# Reading a Binder Interface: Copper Chaperone Study Questions

Target, a copper chaperone from Actinomycetota: MHGRRALSADRHPVEPGPVFDGAPVSSAPMALRSETLHISGIRCERCVNRLAAALRGHEGLESANANLMGQVTVEFDDEQTSRDELVTAMAKSGFREI
Starting binder, an 88-residue minibinder: MEIDEKEIEKEAEKILDKYGRKEKNLDKIEKDIKKWLKKKYPDYKVLSAAAEKNEDGKGVLEIPMIPKDKPPDFIKAEWFEFDIELED

Structure prediction before any mutation:
Amino acid sequence: MHGRRALSADRHPVEPGPVFDGAPVSSAPMALRSETLHISGIRCERCVNRLAAALRGHEGLESANANLMGQVTVEFDDEQTSRDELVTAMAKSGFREI
Amino acid sequence: MEIDEKEIEKEAEKILDKYGRKEKNLDKIEKDIKKWLKKKYPDYKVLSAAAEKNEDGKGVLEIPMIPKDKPPDFIKAEWFEFDIELED
């Protein structure tokens, strides 16, 4: 007489939520901060392109847009950069916060 | 519809020639390029079209474009860049 369990192996019903599993430093969950900044010196499309060049490649900056009214909208990882660092980067290219 | 970078360059060259490749006409050149792009690629936003003389005396034309269903974004846009010849 052979008894063999026909039941499948234990199926664990617990479902953990999404968990960030890396080191706590640069592996933290993406927590984007969104800011709208008011910047002087944006007078034409060449100005917008120079502003974009000042911001492109900035570590931690995920999105950026600007209009001719001087509004600059940014999204950034506040673990990698800050509002003040972005303002400083723009100021180095002649675009000052009002 | 796929963006044809060579076609953009060809049309930009025609528009440059139309205005004598003069630095004083760059605003008109940029406006005409942007107008043509919006007509040719209606499924895209043209975030800007800008031409200027860089520090080595060459002209550069830079055009960020992003699909219309995306928010405007200079970081995520596709950038088309062309060396252009300008008259002194």

Copper chaperones carry copper ions to partner proteins. The site on this one combines a helical stretch (E45, R46, V48, N49, R50, A52, L55), strand residues (E62, S63, A64, N65, A66) and the loop residues R56 and L61. It offers charged groups at one end and a mixed, partly greasy surface at the other.

In the starting model, the binder's second helix brings charge: D27 and E30 form salt bridges with the target's R46, and K34 forms one with its E45. S48 and A50 sit near the target's E45, R46 and N49. The binder's 72–76 loop lies along the target's strand residues, where F74 packs on V48, A52 and N65 and I75 fills a neighboring patch. W79 and E81, on the last strand, reach R56.

Every structure here is a model, and every verdict on whether a mutation strengthens, weakens or preserves binding comes from computation, not from an experiment.

## 1. Positions 30 and 72

Take the starting design as the current lead. Does a candidate with E to W at position 30 and P to S at position 72 bind the target better or worse?

Much worse, by prediction, so the lead is unchanged. E30, on the second helix, loses its salt bridge with the target's R46, and W30 makes only slight contact there. In the loop, S72 touches N65 lightly, while P72 also reached A64. W79 stops packing on N49. A likely reason is that neutral tryptophan cannot replace glutamate's charge beside an arginine, though the share due to S72 is unknown.

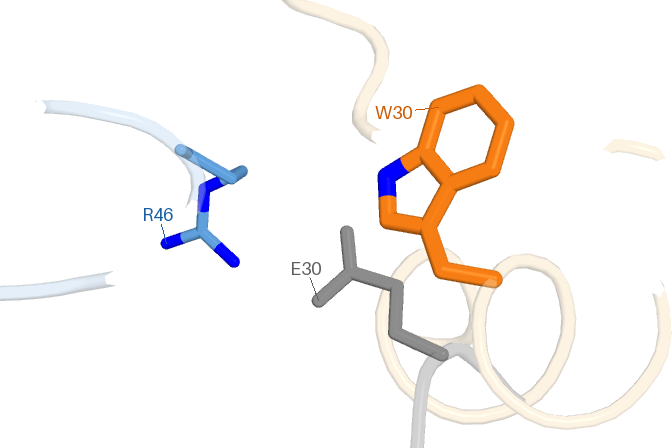
Close-up of E to W at position 30 near the target's R46, with the old side chain gray, the new one orange and the target's residues blue. These views use one predicted model apiece and draw its polar contacts as dashes; the text goes by what most predictions agree on, which may be fewer bonds.

## 2. Position 50

Does A to L at position 50 compromise binding?

Yes, binding is predicted to be compromised, and the starting design remains the lead. A50 is a small residue on the binder's second strand, packed on the target's R46 and N49. L50 keeps N49 but loses R46, and W79 again lets go of N49. New contacts from S48 to N49 and from D73 to S63 don't make up for this. The mutation is alone, so the drop belongs to it; the larger side chain probably fits poorly here.

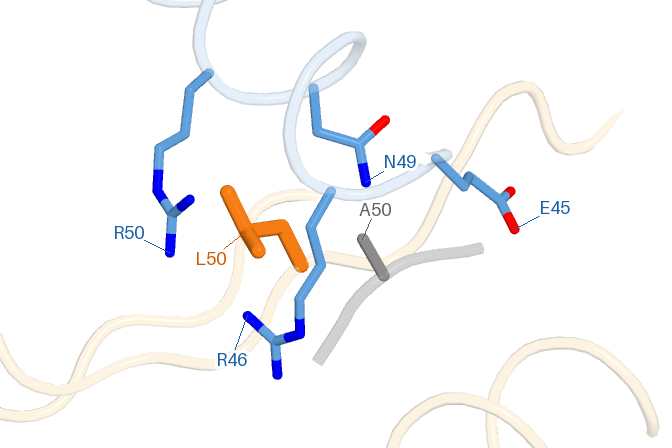
Close-up of A to L at position 50 with the target's E45, R46, N49 and R50.

## 3. Positions 62 and 72

Would E to G at position 62 with P to W at position 72 leave the binder binding any differently from the current lead?

Yes, more weakly, according to the model, and neither mutation is kept. E62, on the third strand, gives a backbone hydrogen bond to the target's N49; G62 has no lasting contact with the target. W72 grazes A64, N65 and A66, little more than proline managed. D73 and F74 each gain a contact, yet the candidate still falls behind. Losing the bond at 62 may matter, but the pair cannot be separated.

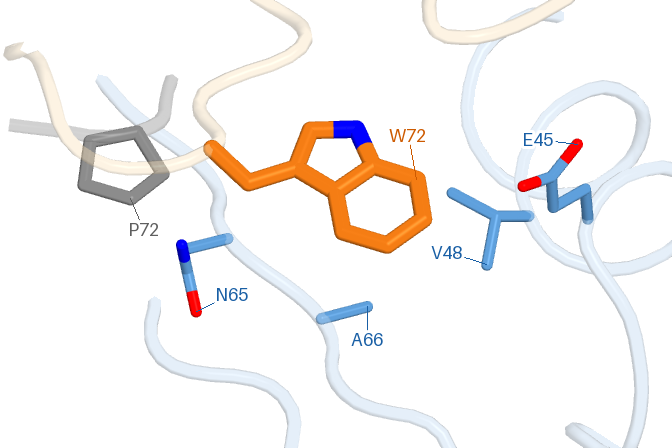
Close-up of P to W at position 72 with the target's E45, V48, N65 and A66.

## 4. Positions 64 and 72

Is the candidate with P to T at position 64 and P to Y at position 72 a stronger binder than the current lead?

No, it is predicted to be far weaker, and the starting design stays in front. Before the change, P64 lightly touches the target's N49 and P72 lightly touches A64 and N65. Afterwards the model cannot place the binder reliably, so no new contacts can be read. Both mutations swap a rigid proline for a more flexible residue, which may be part of the trouble.

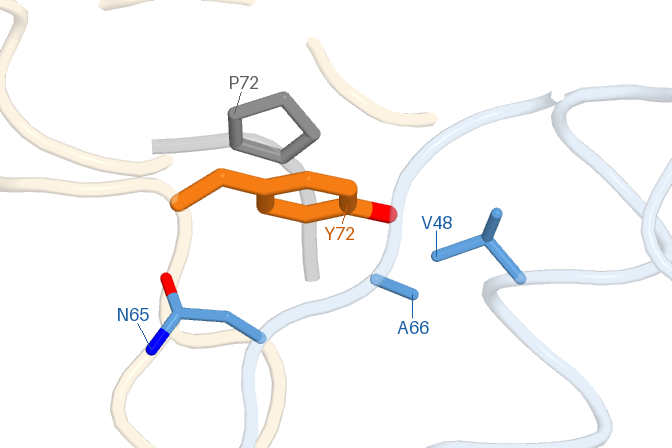
Close-up of P to Y at position 72 with the target's V48, N65 and A66.

## 5. Positions 34 and 74

You are deciding whether to order a candidate with K to E at position 34 and F to N at position 74. Does it bind better or worse than the current lead?

Worse, and by a large margin in the prediction; the lead stands. K34 pairs with the target's E45, while F74 packs on V48, A52 and N65 and shares a backbone hydrogen bond with A64. The candidate has no dependable predicted pose. The chemistry is unfavorable at both places: E34 would set negative against negative, and N74 would put a polar group where a greasy one packed. Which hurts more is unresolved.

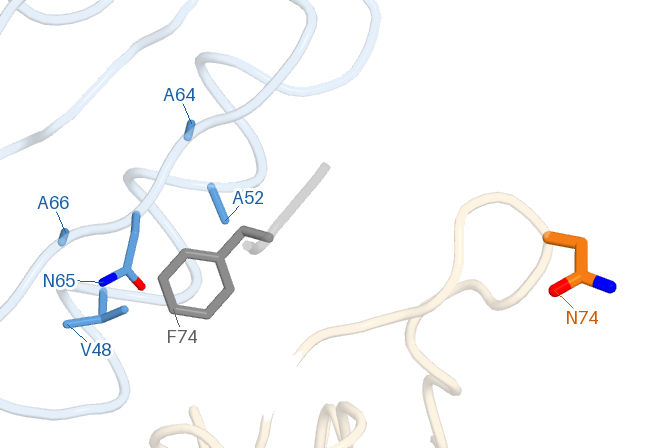
Close-up of F to N at position 74, laid onto the earlier design's pose, with the target's V48, A52, A64, N65 and A66.

## 6. Position 74

Now F to L at position 74, on its own. Does the binder bind better or worse than the current lead?

Better, the model predicts, so L74 is carried forward in a new lead. L74 keeps everything F74 had: packing on the target's V48, A52 and N65, and the backbone hydrogen bond with A64. Nearby, I75 also begins to pack on L55. Leucine is still greasy but has no aromatic ring, and it perhaps settles more easily against this surface.

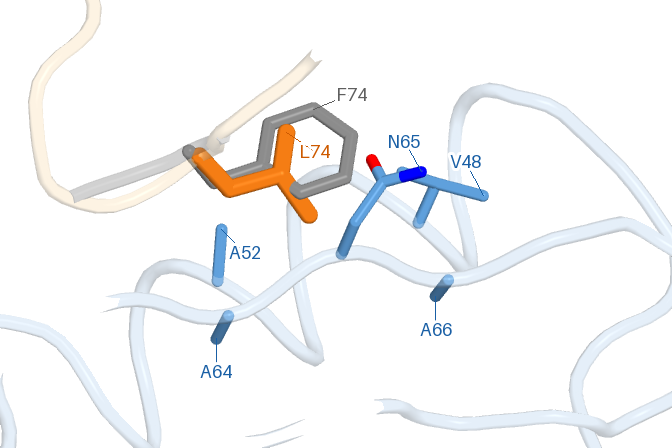
Close-up of F to L at position 74 with the target's V48, A52, A64, N65 and A66.

## 7. Position 72

Does P to Q at position 72 compromise binding in the L74 lead?

Yes, severely, by prediction, and P72 is retained. The local contacts would not lead you to expect this: Q72 still packs on the target's N65 and even adds a hydrogen bond to it. Elsewhere, A49 loses its backbone hydrogen bond to E45. The contacts alone don't account for so large a drop; losing proline's rigidity is one possible reason.

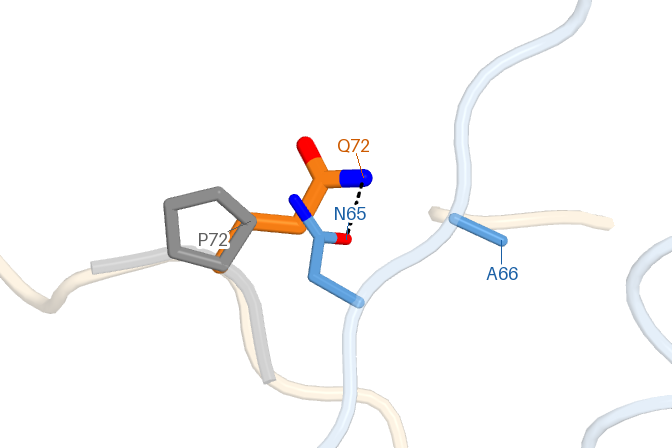
Close-up of P to Q at position 72 with the target's N65 and A66.

## 8. Position 72 again

Would P to L at position 72 leave the binder binding any differently from the current lead?

Yes, far more weakly, the prediction says, and the lead keeps its proline. P72 packs on the target's N65, but with L72 the model finds no trustworthy arrangement of the two proteins. Leucine is greasy, as proline is, so greasiness alone seems not to be enough here. The loss of rigidity again fits.

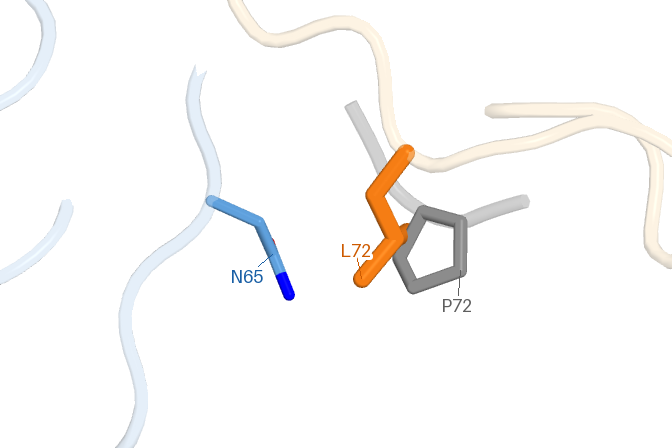
Close-up of P to L at position 72, laid onto the earlier design's pose, with the target's N65.

## 9. Positions 74 and 81

Is the candidate with L to F at position 74 and E to Q at position 81 a stronger binder than the current lead?

No, it is predicted to be weaker, and L74 and E81 both stay. F74 packs on the target's A52, L55, A64 and N65 but gives up V48; its backbone hydrogen bond with A64 survives. Position 81 has no lasting contact before or after. The result agrees with the earlier single swap, where leucine outranked phenylalanine, though Q81 may contribute.

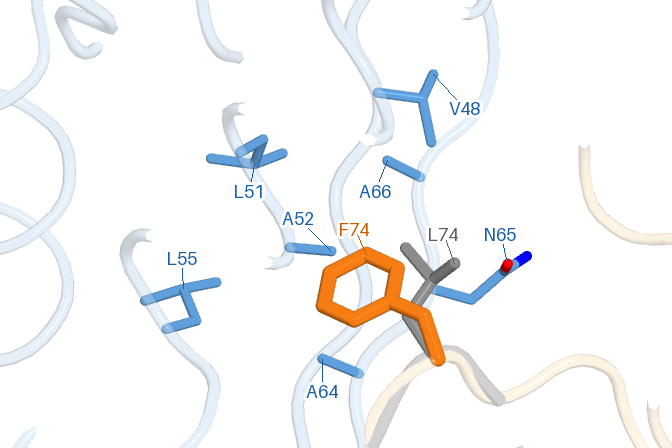
Close-up of L to F at position 74 with the target's V48, L51, A52, L55, A64, N65 and A66.

## 10. Positions 50 and 76

Suppose you could order a candidate with A to G at position 50 and K to Q at position 76. Does it bind better or worse than the current lead?

Better, by prediction, so G50 and Q76 both join L74 in the lead. G50 makes only light contact with the target's E45, R46 and N49, where A50 had packed on the last two. In the loop, K76 merely brushed E62 and S63, whereas the side chain of Q76 hydrogen-bonds to the backbone of E62. S48 shifts its packing from E45 to V48, and A51 loses a backbone hydrogen bond to R46. The new bond at 76 is a plausible source of the gain, but the two mutations arrived together.

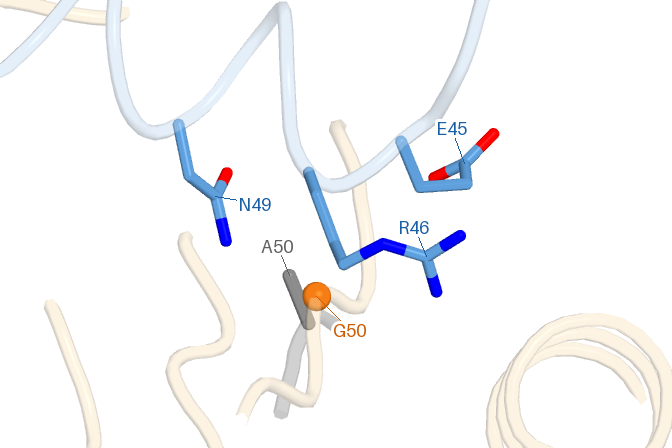
Close-up of A to G at position 50 with the target's E45, R46 and N49.

## 11. Positions 48 and 50

Does a candidate with S to G at position 48 and G to S at position 50 bind better or worse than the current lead?

Much worse, in the model's estimate, and neither mutation is kept. S48 packs on the target's V48 and hydrogen-bonds to N49; G48 only skims E45 and N49. S50 does pack on N49, but E30's packing on R46, A49's backbone bond to E45 and L74's packing on N65 all disappear. Glycine has no side chain to replace what serine did at 48, a probable part of the loss.

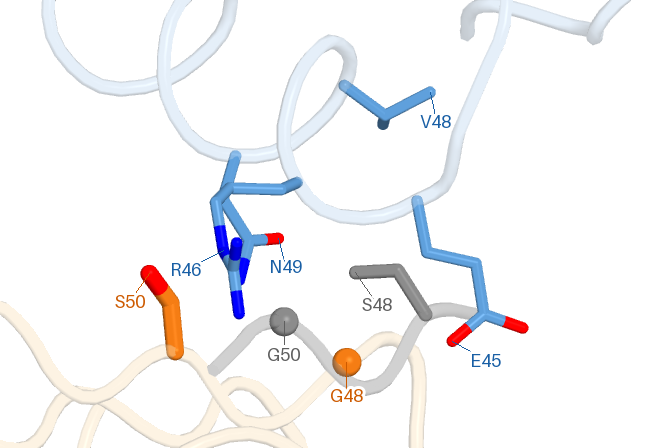
Close-up of S to G at position 48 and G to S at position 50 with the target's E45, R46, V48 and N49.

## 12. Positions 50 and 62

Do G to S at position 50 and E to Q at position 62 compromise binding?

Yes, heavily, by prediction, and the lead is unchanged. S50 packs on the target's R46 and hydrogen-bonds to N49, while A51 and E81 also gain bonds, to R46 and R56. Against that, position 62 loses its backbone hydrogen bond to N49, A49 loses its own to E45, and K34 no longer packs on E45. These losses may outweigh the gains, but the contacts don't settle it.

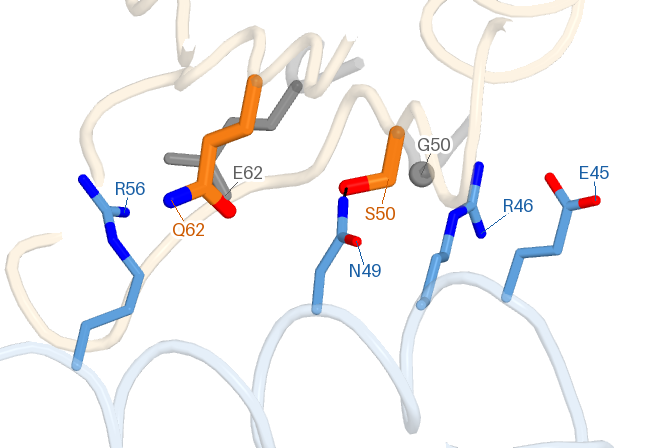
Close-up of G to S at position 50 and E to Q at position 62 with the target's E45, R46, N49 and R56.

## 13. Positions 49 and 74

Would A to Q at position 49 with L to N at position 74 leave the binder binding any differently from the current lead?

Yes, much more weakly, as modelled, so A49 and L74 remain. A49 gives a backbone hydrogen bond to the target's E45, and L74 packs on V48, A52 and N65. The candidate yields no reliable pose in which to look for either. Polar N74 is a poor match for a spot where a greasy side chain packs, though Q49 could share the blame.

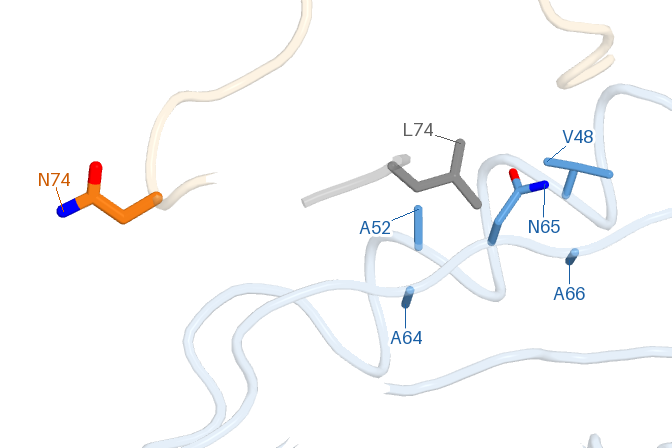
Close-up of L to N at position 74, laid onto the earlier design's pose, with the target's V48, A52, A64, N65 and A66.

## 14. Positions 34 and 47

Is the candidate with K to Q at position 34 and L to E at position 47 a stronger binder than the current lead?

No, far weaker, by prediction, and the lead holds. K34 packs on the target's E45 and forms a salt bridge with it; L47, in a loop, lightly touches the same residue. No settled pose emerges for the candidate. Charge offers a reasonable explanation: Q34 removes a positive partner for E45, and E47 adds a negative neighbor.

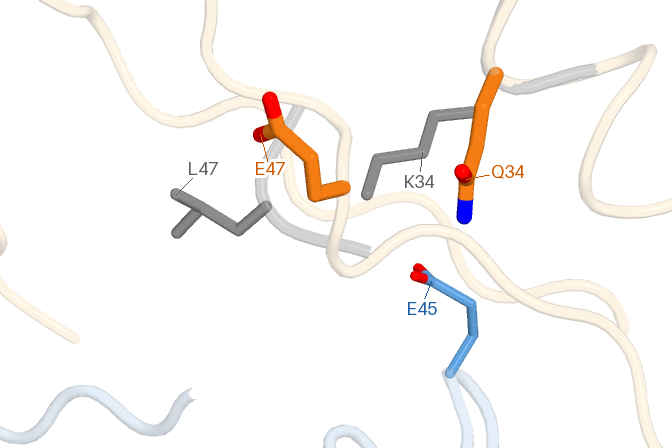
Close-up of K to Q at position 34 and L to E at position 47, laid onto the earlier design's pose, with the target's E45.

## 15. Positions 48 and 74

Would you order a candidate with S to Y at position 48 and L to Y at position 74, expecting it to bind better than the current lead, or worse?

Expect worse, by a wide margin in the prediction; S48 and L74 stay. Small S48 packs on the target's V48 and hydrogen-bonds to N49, and L74 packs on V48, A52 and N65. With two tyrosines, the model has no pose it can stand behind. Both side chains are much bulkier than those they replace, which may crowd the interface.

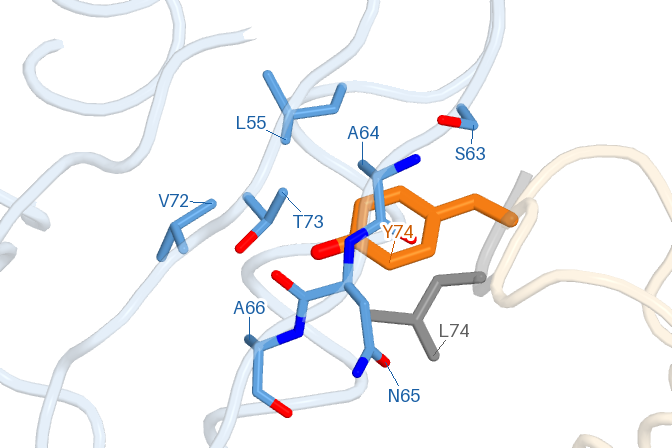
Close-up of L to Y at position 74, laid onto the earlier design's pose, with the target's L55, S63, A64, N65, A66, V72 and T73.

## 16. Positions 74 and 76

Does a candidate with L to V at position 74 and Q to E at position 76 bind better or worse than the current lead?

Much worse, the model predicts, so both residues stay as they are. L74 has its packing and its backbone bond with the target's A64, and Q76 hydrogen-bonds to the backbone of E62. The candidate gives no firm pose. V74 is greasy but smaller, and E76 brings negative charge close to the target's E62; either could hurt.

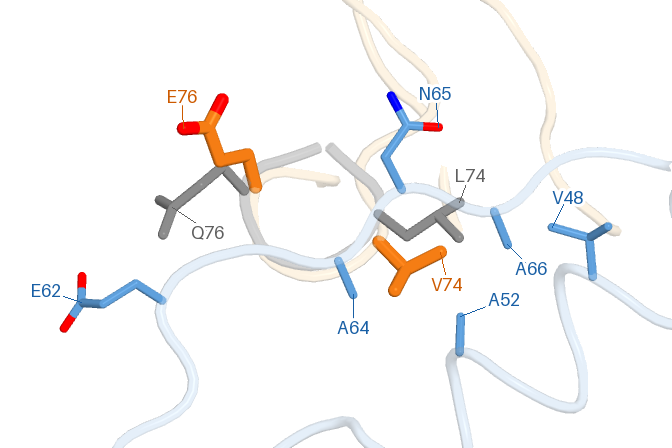
Close-up of L to V at position 74 and Q to E at position 76 with the target's V48, A52, E62, A64, N65 and A66.

## What this target wants from a binder

The best design carries L74, G50 and Q76, and is predicted to bind far more strongly than the start: MEIDEKEIEKEAEKILDKYGRKEKNLDKIEKDIKKWLKKKYPDYKVLSAGAEKNEDGKGVLEIPMIPKDKPPDLIQAEWFEFDIELED

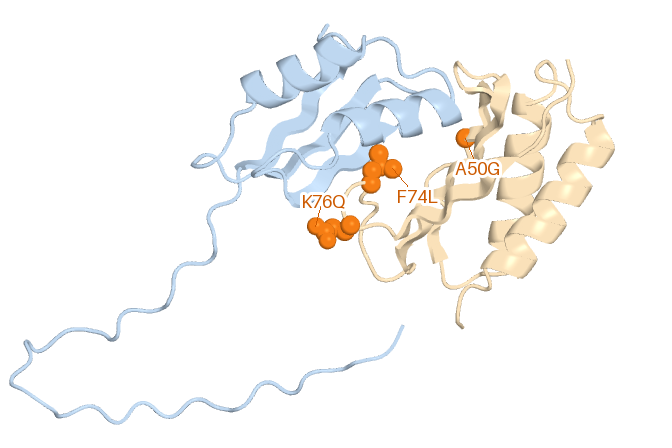
The whole final complex, with the target pale blue, the binder pale orange and the side chains that differ from the start shown as orange spheres.

The predictions favor matching charge at the helical end of the site. Negative D27 and E30 face the target's R46, and positive K34 faces its E45. Candidates that altered E30 or K34 all fell, though always with a second mutation.

Position 74 favors leucine. It beat phenylalanine in a single swap, while asparagine, tyrosine and valine failed only in pairs. Position 72 favors proline: glutamine and leucine each failed alone, even though glutamine gained a hydrogen bond.

Position 50 favors a small residue. Leucine failed alone, glycine rose alongside Q76, and serine fell in two pairs. S48 is best left as a small polar residue, and Q76 as an uncharged one that can bond to the backbone of the target's E62, though both lessons rest on paired mutations. E62 also seems worth keeping, since both replacements lost its backbone bond to N49.

Avoid, then, like charges near E45, polar or oversized side chains at 74, bulk at 50, and any replacement for P72. Above all, don't judge a mutation by one new contact: several candidates gained a bond and were still predicted to bind worse.